# Side-chain swaps in a minibinder against a lactoylglutathione lyase family protein

Our target was a lactoylglutathione lyase family protein from Pseudonocardiaceae.

Target sequence: MSETLNSSGFFELGSDDPQRTEEFYGSLFGWNFGPGHGRPYTFITLPNGRMLGALWDTTEEPGTGLPPNYIVNVIEVADVEDTVRRATEAGGTVVISPTRVEQGTHFAYLRDPAGLLFAVATPVAEQQG

Starting minibinder: KISLRDIFAEGLELYKKSGGKFPVPPFAAAAAVLAQRNGYDVEYLIEAADEFFDEVEEWKKQQ

In silico complex, binder last:
């Protein structure tokens, strides 16, 4: 069983002014953002190359149901659909429905009963033919 | 074994089939978590994502 299951090691920031957000965190903590300016989704790294998370430009797709400015932790789970079912039974709601990319990713975004956003994703590819 | 380029290629196909409704932020975050757990270089992840967005922008111009 993976030692990182049910834990988070990656966060995502959403911003309606991502250039300003990059400048703020870059100047304050030395975070790097790439790929370069002009992409709607960039990854956040430390100078030593360790990846912390990502930054999403929320003006790109305003109809996604995500607020213009947010932070979510991405929690690693073994089974996204089972987690969503259990979360919903416990009073959570679905923001972005379980979605599978057959080559390796499965994910969903949820709110807990208080309305806090969080994400779940599998840390391994689901492959079997 | 796991190919980030294959993951992003399938994501692009799903994006096109959905008419642009495929949820890019959670897809990209899930790909990043998978890359972390499988020891991929961050530079490779960034390159794959950059190519994905090139293709998305080209597809949008054709619509």
């Amino acid at each position: 069983m993976s030692e990182t299951l049910n834990s988070s090691g990656f966060f995502e920031l959403g911003s309606d002014d991502p250039q300003r957000t990059e400048e703020f965190y870059g100047s304050l903590f030395g975070w790097n953002f790439g790929p370069g300016h002009g992409r709607p989704y960039t990854f956040i790294t430390l100078p030593n190359g360790r990846m912390l998370g990502a930054l999403w430009d929320t003006t790109e797709e305003p109809g996604t149901g995500l607020p213009p400015n947010y932070i979510v932790n991405v929690i690693e789970v073994a089974d996204v659909e089972d987690t969503v079912r259990r979360a919903t039974e416990a009073g959570g709601t679905v923001v972005i429905s379980p979605t599978r990319v057959e080559q390796g990713t499965h994910f969903a975004y949820l709110r807990d009963p208080a309305g806090l956003l969080f994400a779940v994703a599998t840390p391994v590819a689901e492959q079997q033919g | 074994k796991i190919s980030l380029r294959d993951i992003f290629a399938e994501g692009l196909e799903l994006y096109k089939k959905s008419g642009g409704k495929f949820p890019v932020p959670p897809f990209a975050a899930a790909a990043a978590v998978l890359a972390q757990r499988n020891g991929y270089d961050v530079e490779y992840l960034i390159e794959a994502a950059d190519e994905f967005f090139d293709e998305v922008e080209e597809w949008k111009k054709q619509q």

All structures and binding effects here were computed, and none was tested by experiment.

## Candidate 1: F27E

We began in binder helix 2, where F27 lay against the target's V101 and F107, and the swap turned it into glutamate. The candidate was predicted to bind far worse than the starting design, which remained our reference, the best design so far.

No reliable binding arrangement emerged. Most likely, a charged group was too costly to bury against these nonpolar side chains.

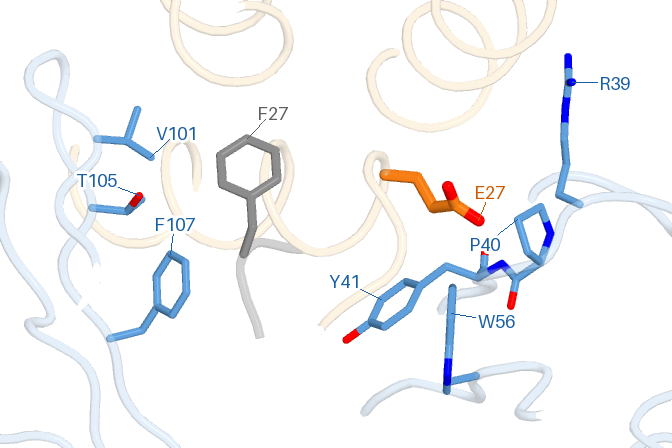
F27E overlaid on the earlier pose, with the old side chain in gray, the new one in orange, and target residues, including V101 and F107, in blue. These views use one predicted model apiece and draw its polar contacts as dashes; only those that persist from model to model count as bonds in the text.

## Candidate 2: F22L

In a binder loop, F22 also touched the target's V101. Here it became leucine, and the candidate ranked far lower, so the swap was dropped.

The binder could not be placed with confidence. Since leucine is hydrophobic too, the ring's size or flat shape may have mattered, either for the contact or for the loop's conformation.

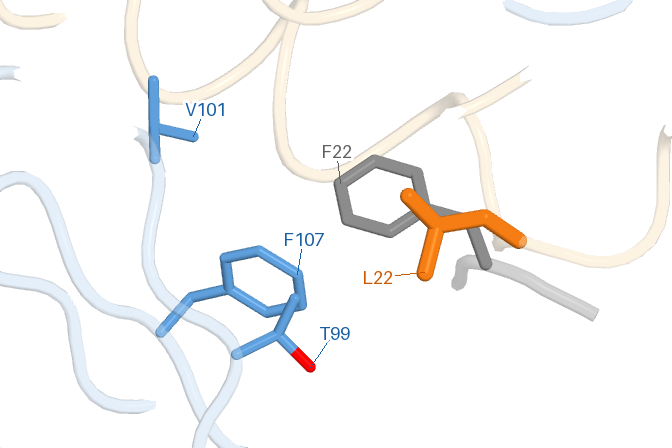
F22L beside target residues T99, V101 and F107.

## Candidate 3: P26A

Back in helix 2, alanine replaced P26, which rested on the target's I96, F107 and Y109. This swap was predicted to improve binding, and the candidate became the reference.

A26 kept the same partners. Elsewhere, binder A29 met target F10, and binder R37 gained a hydrogen bond to target T4. Perhaps removing the rigid proline ring let the helix settle more comfortably, while a methyl group still served the hydrophobic patch.

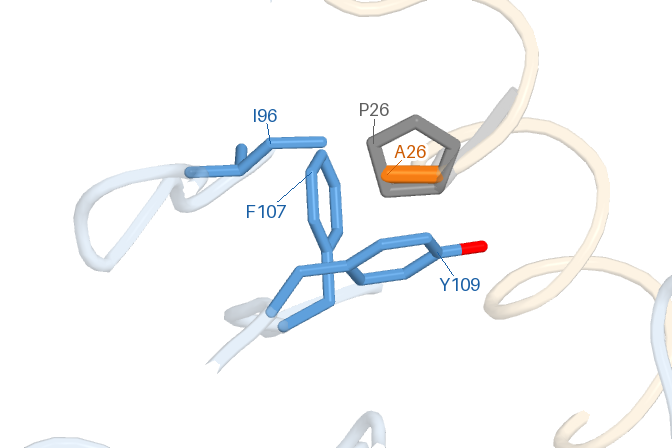
P26A with the target's I96, F107 and Y109.

## Candidate 4: A28M

A little farther along, A28 touched the target's Y41 and was exchanged for methionine. The candidate ranked higher, so the reference now carried P26A/A28M.

M28 still leaned on Y41, and binder I46 picked up a contact with target G34. A plausible reading is that the long, flexible side chain covered the aromatic ring more fully than a methyl group could.

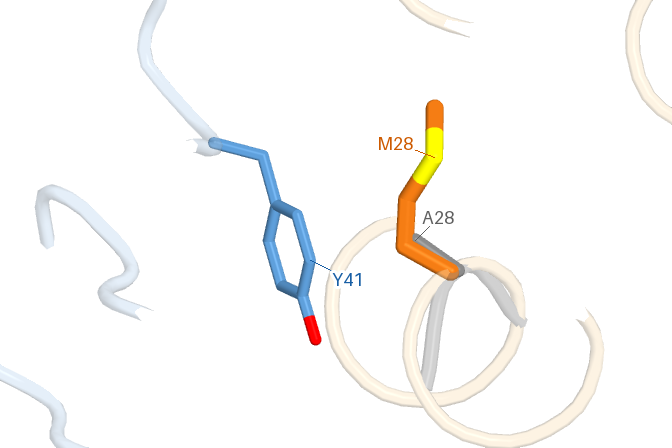
A28M next to the target's Y41.

## Candidate 5: D6A

Over in helix 1, alanine replaced D6, a neighbor of the target's Q103. Predicted binding was essentially unchanged, and the reference kept its aspartate.

A6 still reached Q103, suggesting that this contact had little need of a negative charge.

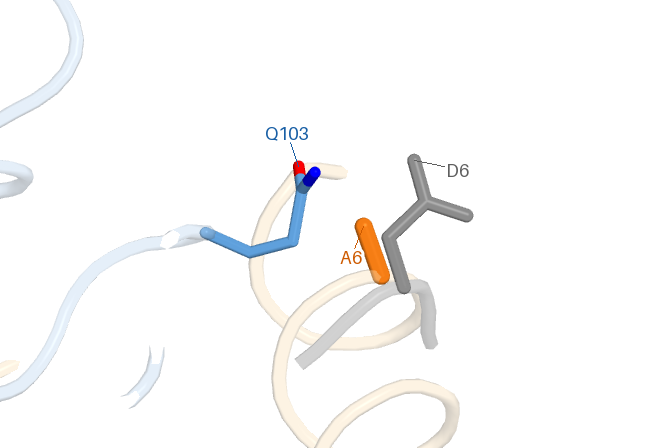
D6A alongside the target's Q103.

## Candidate 6: A29G

In helix 2, A29 made a hydrogen bond through its backbone to the target's Y41. What happened when it became glycine? The candidate was predicted to bind far worse and was set aside.

The hydrogen bond survived, but binder I7 lost target G104, and binder P23 lost target I96 and F107. Glycine tends to loosen helices, which might explain why deleting a methyl group was felt so far away.

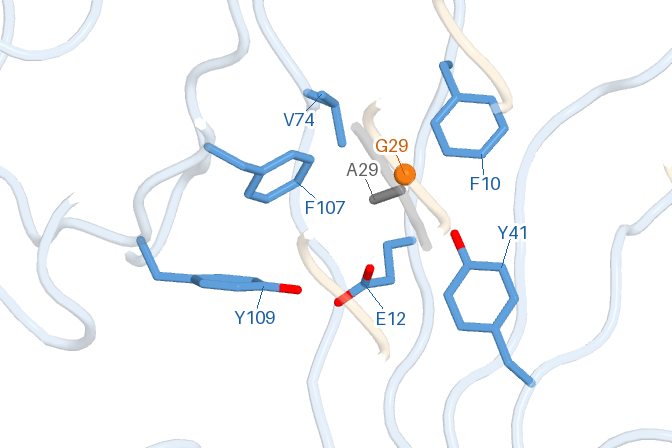
A29G among target residues including F10, Y41 and V74.

## Candidate 7: R37E

Toward the end of helix 2, R37 touched the target's T4 and P123 and formed a salt bridge with its E76. Glutamate reversed the charge. This was predicted to impair binding severely, and arginine stayed.

There was no trustworthy pose to inspect. We can reasonably suspect, though, that attraction to E76 had turned into repulsion.

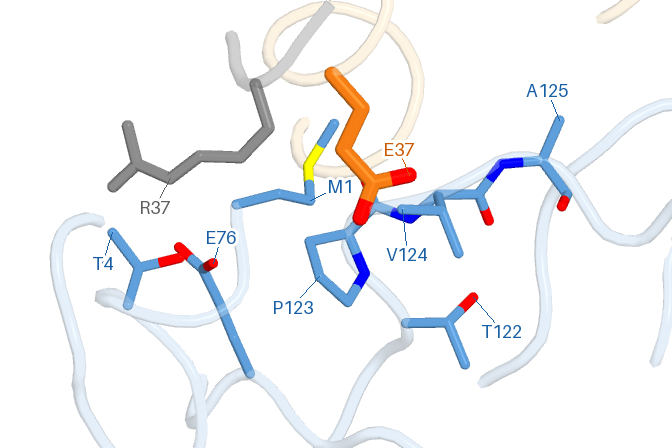
R37E overlaid on the earlier pose, near the target's T4, E76 and P123.

## Candidate 8: E10R

In helix 1, E10 lay along the target's V101, E102 and Q103. It hydrogen-bonded to the backbone of E102 and Q103, while sitting near the negative charge of E102. With arginine in its place, the candidate ranked far lower and was discarded.

R10 found no stable partner. Binder Q36 gained a hydrogen bond to the backbone of target G9, but binder I2, I7 and A26 lost target A125, G104 and I96, respectively. Glutamate can accept hydrogen bonds from backbone amides, as arginine's side chain cannot, and that apparently outweighed the nearby like charge.

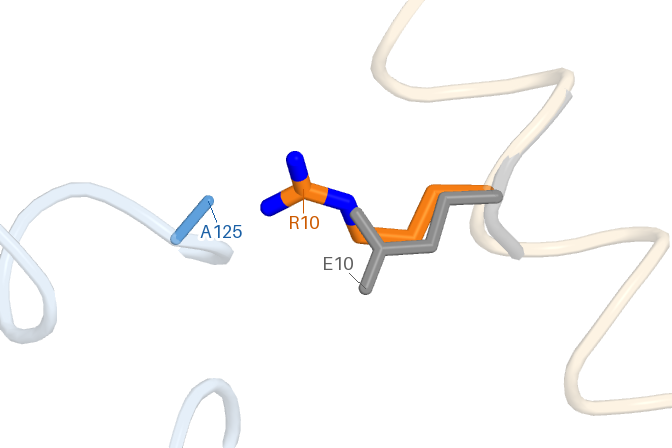
E10R, with the old binder overlaid on the new pose and the target's A125 drawn.

## Candidate 9: I46S

That brought us to helix 3, where I46 covered the target's G34, P35 and F43. Serine took its place, and the candidate ranked about level with the reference, which stood.

S46 touched P35 and F43 and hydrogen-bonded to the P35 backbone. Binder V42 and E43 gained contacts in the same area, while binder P25 lost target Y41 and binder A32 lost target F43 and M51. The gains and losses may simply have balanced.

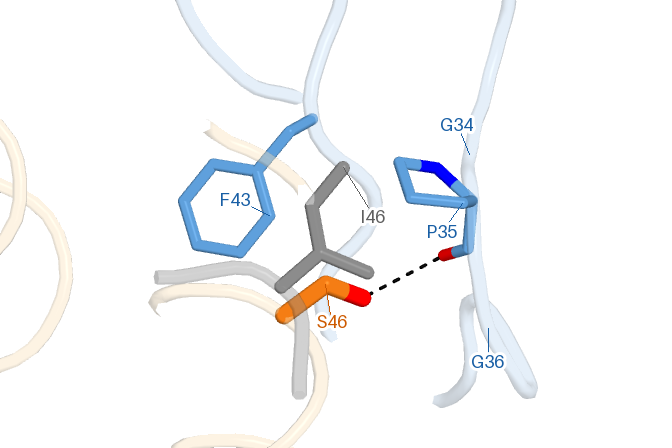
I46S with the target's G34, P35, G36 and F43.

## Candidate 10: A26P

Here A26, in contact with the target's I96, F107 and Y109, went back to proline while M28 remained in the binder. The candidate was predicted to bind worse, so alanine was retained.

Proline reached F107 and Y109 but no longer I96, perhaps because its ring constrained how the helix sat. Alanine was thus favored both with and without M28.

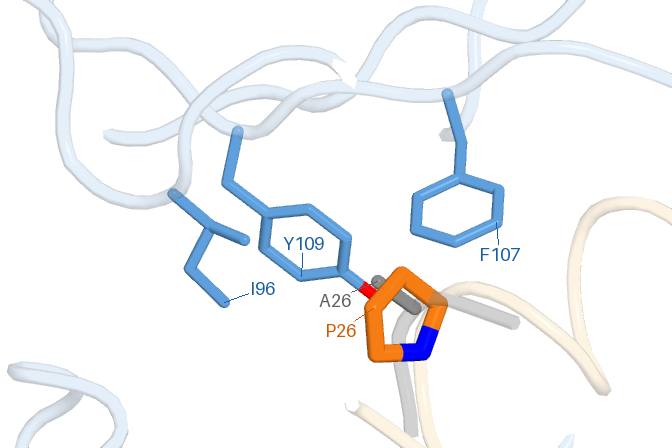
A26P against the target's I96, F107 and Y109.

## Candidate 11: A31V

Midway along helix 2, A31 only grazed the target's T105. Swapping in valine made no appreciable difference to predicted binding, and the reference stayed.

V31 was just as marginal a neighbor of T105. Binder R37 lost its packing against target E76, and binder I46 lost target G34. Position 31 seemed too peripheral for the added bulk to pay.

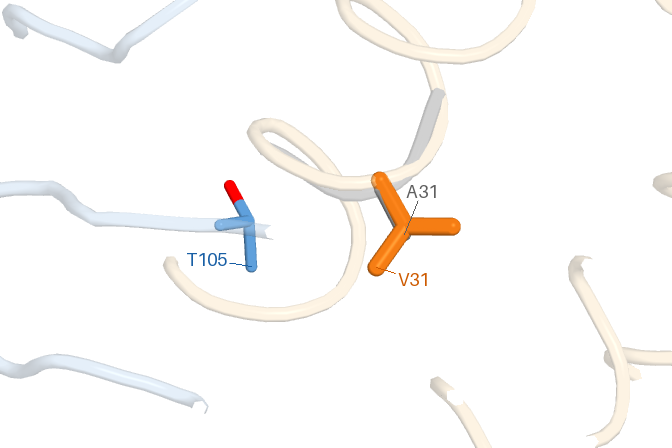
A31V near the target's T105.

## Candidate 12: D50P

In helix 3, D50 touched the target's P35 and engaged its R39 through a salt bridge and a backbone hydrogen bond. It became proline. The ranking hardly moved, and the swap was not carried forward.

P50 kept only P35, and binder F53 and E57 also let go of R39. Among other rearrangements, binder Y15 gained a hydrogen bond to target E61, and binder F53 met target W56. These may have compensated, although the contacts do not really explain why a proline within a helix was tolerated.

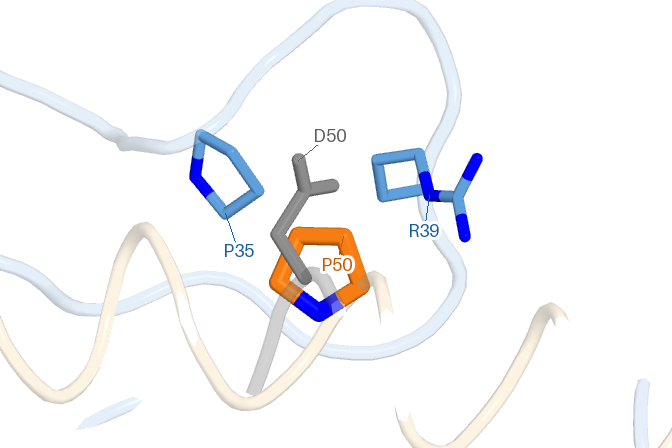
D50P beside the target's P35 and R39.

## Candidate 13: E57D

Farther down helix 3, E57 also formed a salt bridge with the target's R39. Shortening it to aspartate left predicted binding about the same, and the reference kept glutamate.

D57 preserved the bridge, presumably because the flexible arginine could accommodate either length.

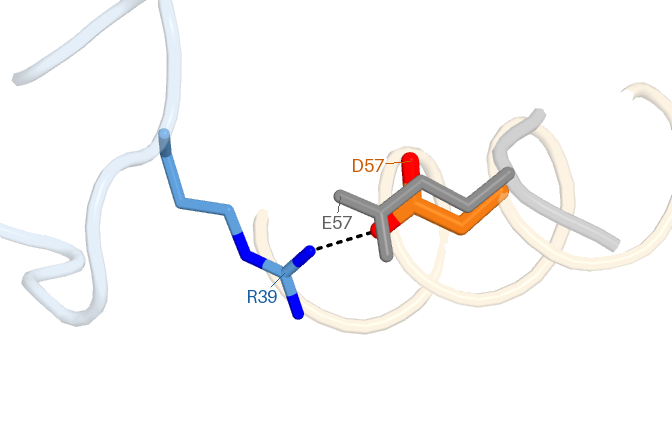
E57D with the target's R39.

## Candidate 14: V42Y

Near the start of helix 3, V42 sat against the target's T45 and M51 and was replaced by tyrosine. This swap was predicted to impair binding, so valine stayed.

Y42 had the same partners. Binder I2 gained target Q103, but binder A32 lost target M51 and binder I46 lost target G34. The larger ring may have propped the neighboring surfaces apart.

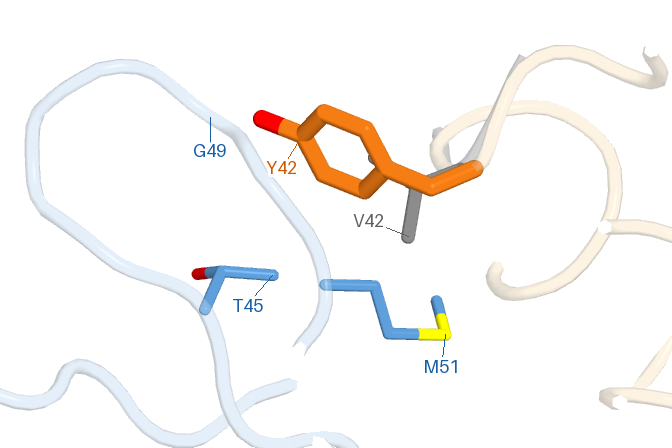
V42Y among the target's T45, G49 and M51.

## Candidate 15: A29L

We returned to A29 in helix 2, with its backbone hydrogen bond to the target's Y41, and this time it became leucine. The candidate ranked far lower and was not kept.

L29 reached target V74, but the bond to Y41 disappeared. Although binder E10 gained a hydrogen bond to target Q103, binder V33, A26 and I7 lost target V74, I96 and G104, respectively. Taken together with glycine, this suggests that the position needed a side chain that supports the helix yet takes up little room.

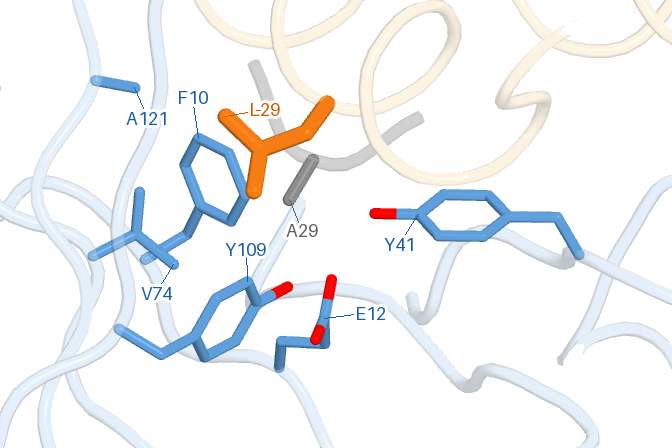
A29L surrounded by target residues including F10, Y41 and V74.

## Candidate 16: V24R

At the start of helix 2, V24 contacted the target's W56 and E61. With arginine there, the candidate was predicted to bind far worse, and the reference held.

R24 formed a salt bridge with the target's E12, hydrogen-bonded to its Y70, and lay against its W56 and Y109. But the whole binder shifted: its F22 and P25 found new partners, while its I7 lost target G104 and its P23 lost target I96 and F107. Accommodating the long, charged side chain probably cost more across the interface than it gained locally.

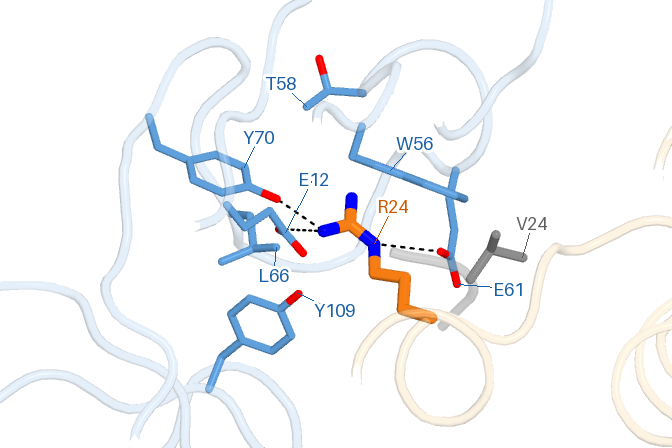
V24R with target residues including E12, W56, Y70 and Y109.

## The final design: P26A/A28M

The best design overall carried P26A/A28M. It ranked far higher than the start, and its interface was predicted with confidence.

Final sequence: KISLRDIFAEGLELYKKSGGKFPVPAFMAAAAVLAQRNGYDVEYLIEAADEFFDEVEEWKKQQ

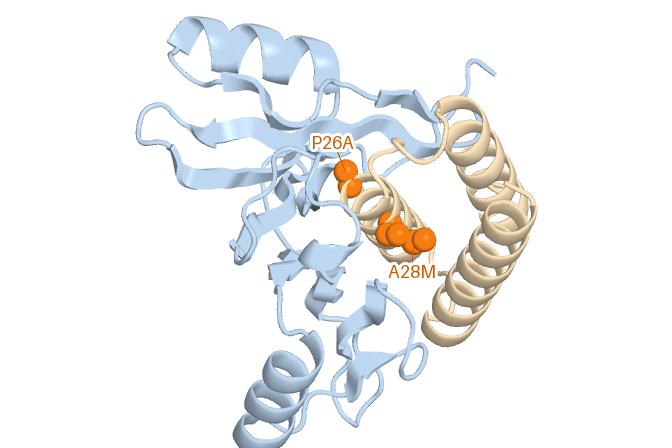
The whole final complex, with the target in pale blue, the binder in pale orange and the P26A/A28M side chains as orange spheres.

## What this target wants from a binder

So what should we take away? The predictions favored a largely nonpolar helix 2 with closely matched side-chain sizes. That meant alanine at 26 against the target's I96, F107 and Y109, phenylalanine at 27 against its V101 and F107, methionine at 28 on its Y41, and alanine at 29. Nearby in the binder, valine was preferred to arginine at 24, and phenylalanine to leucine at 22.

Around that core, they favored specific polar partners: binder E10 for the backbone of target E102 and Q103, and binder R37 for target E76. Binder positions 6, 31, 46, 50 and 57 each tolerated the one swap tried, without clear benefit.

They argued against reversing the charge at 10 or 37, adding charge at 24 or 27, and placing proline at 26, glycine or leucine at 29, or tyrosine at 42. Above all, they favored keeping the binder seated across the whole site, since attractive new contacts did not rescue a candidate that had shifted out of place.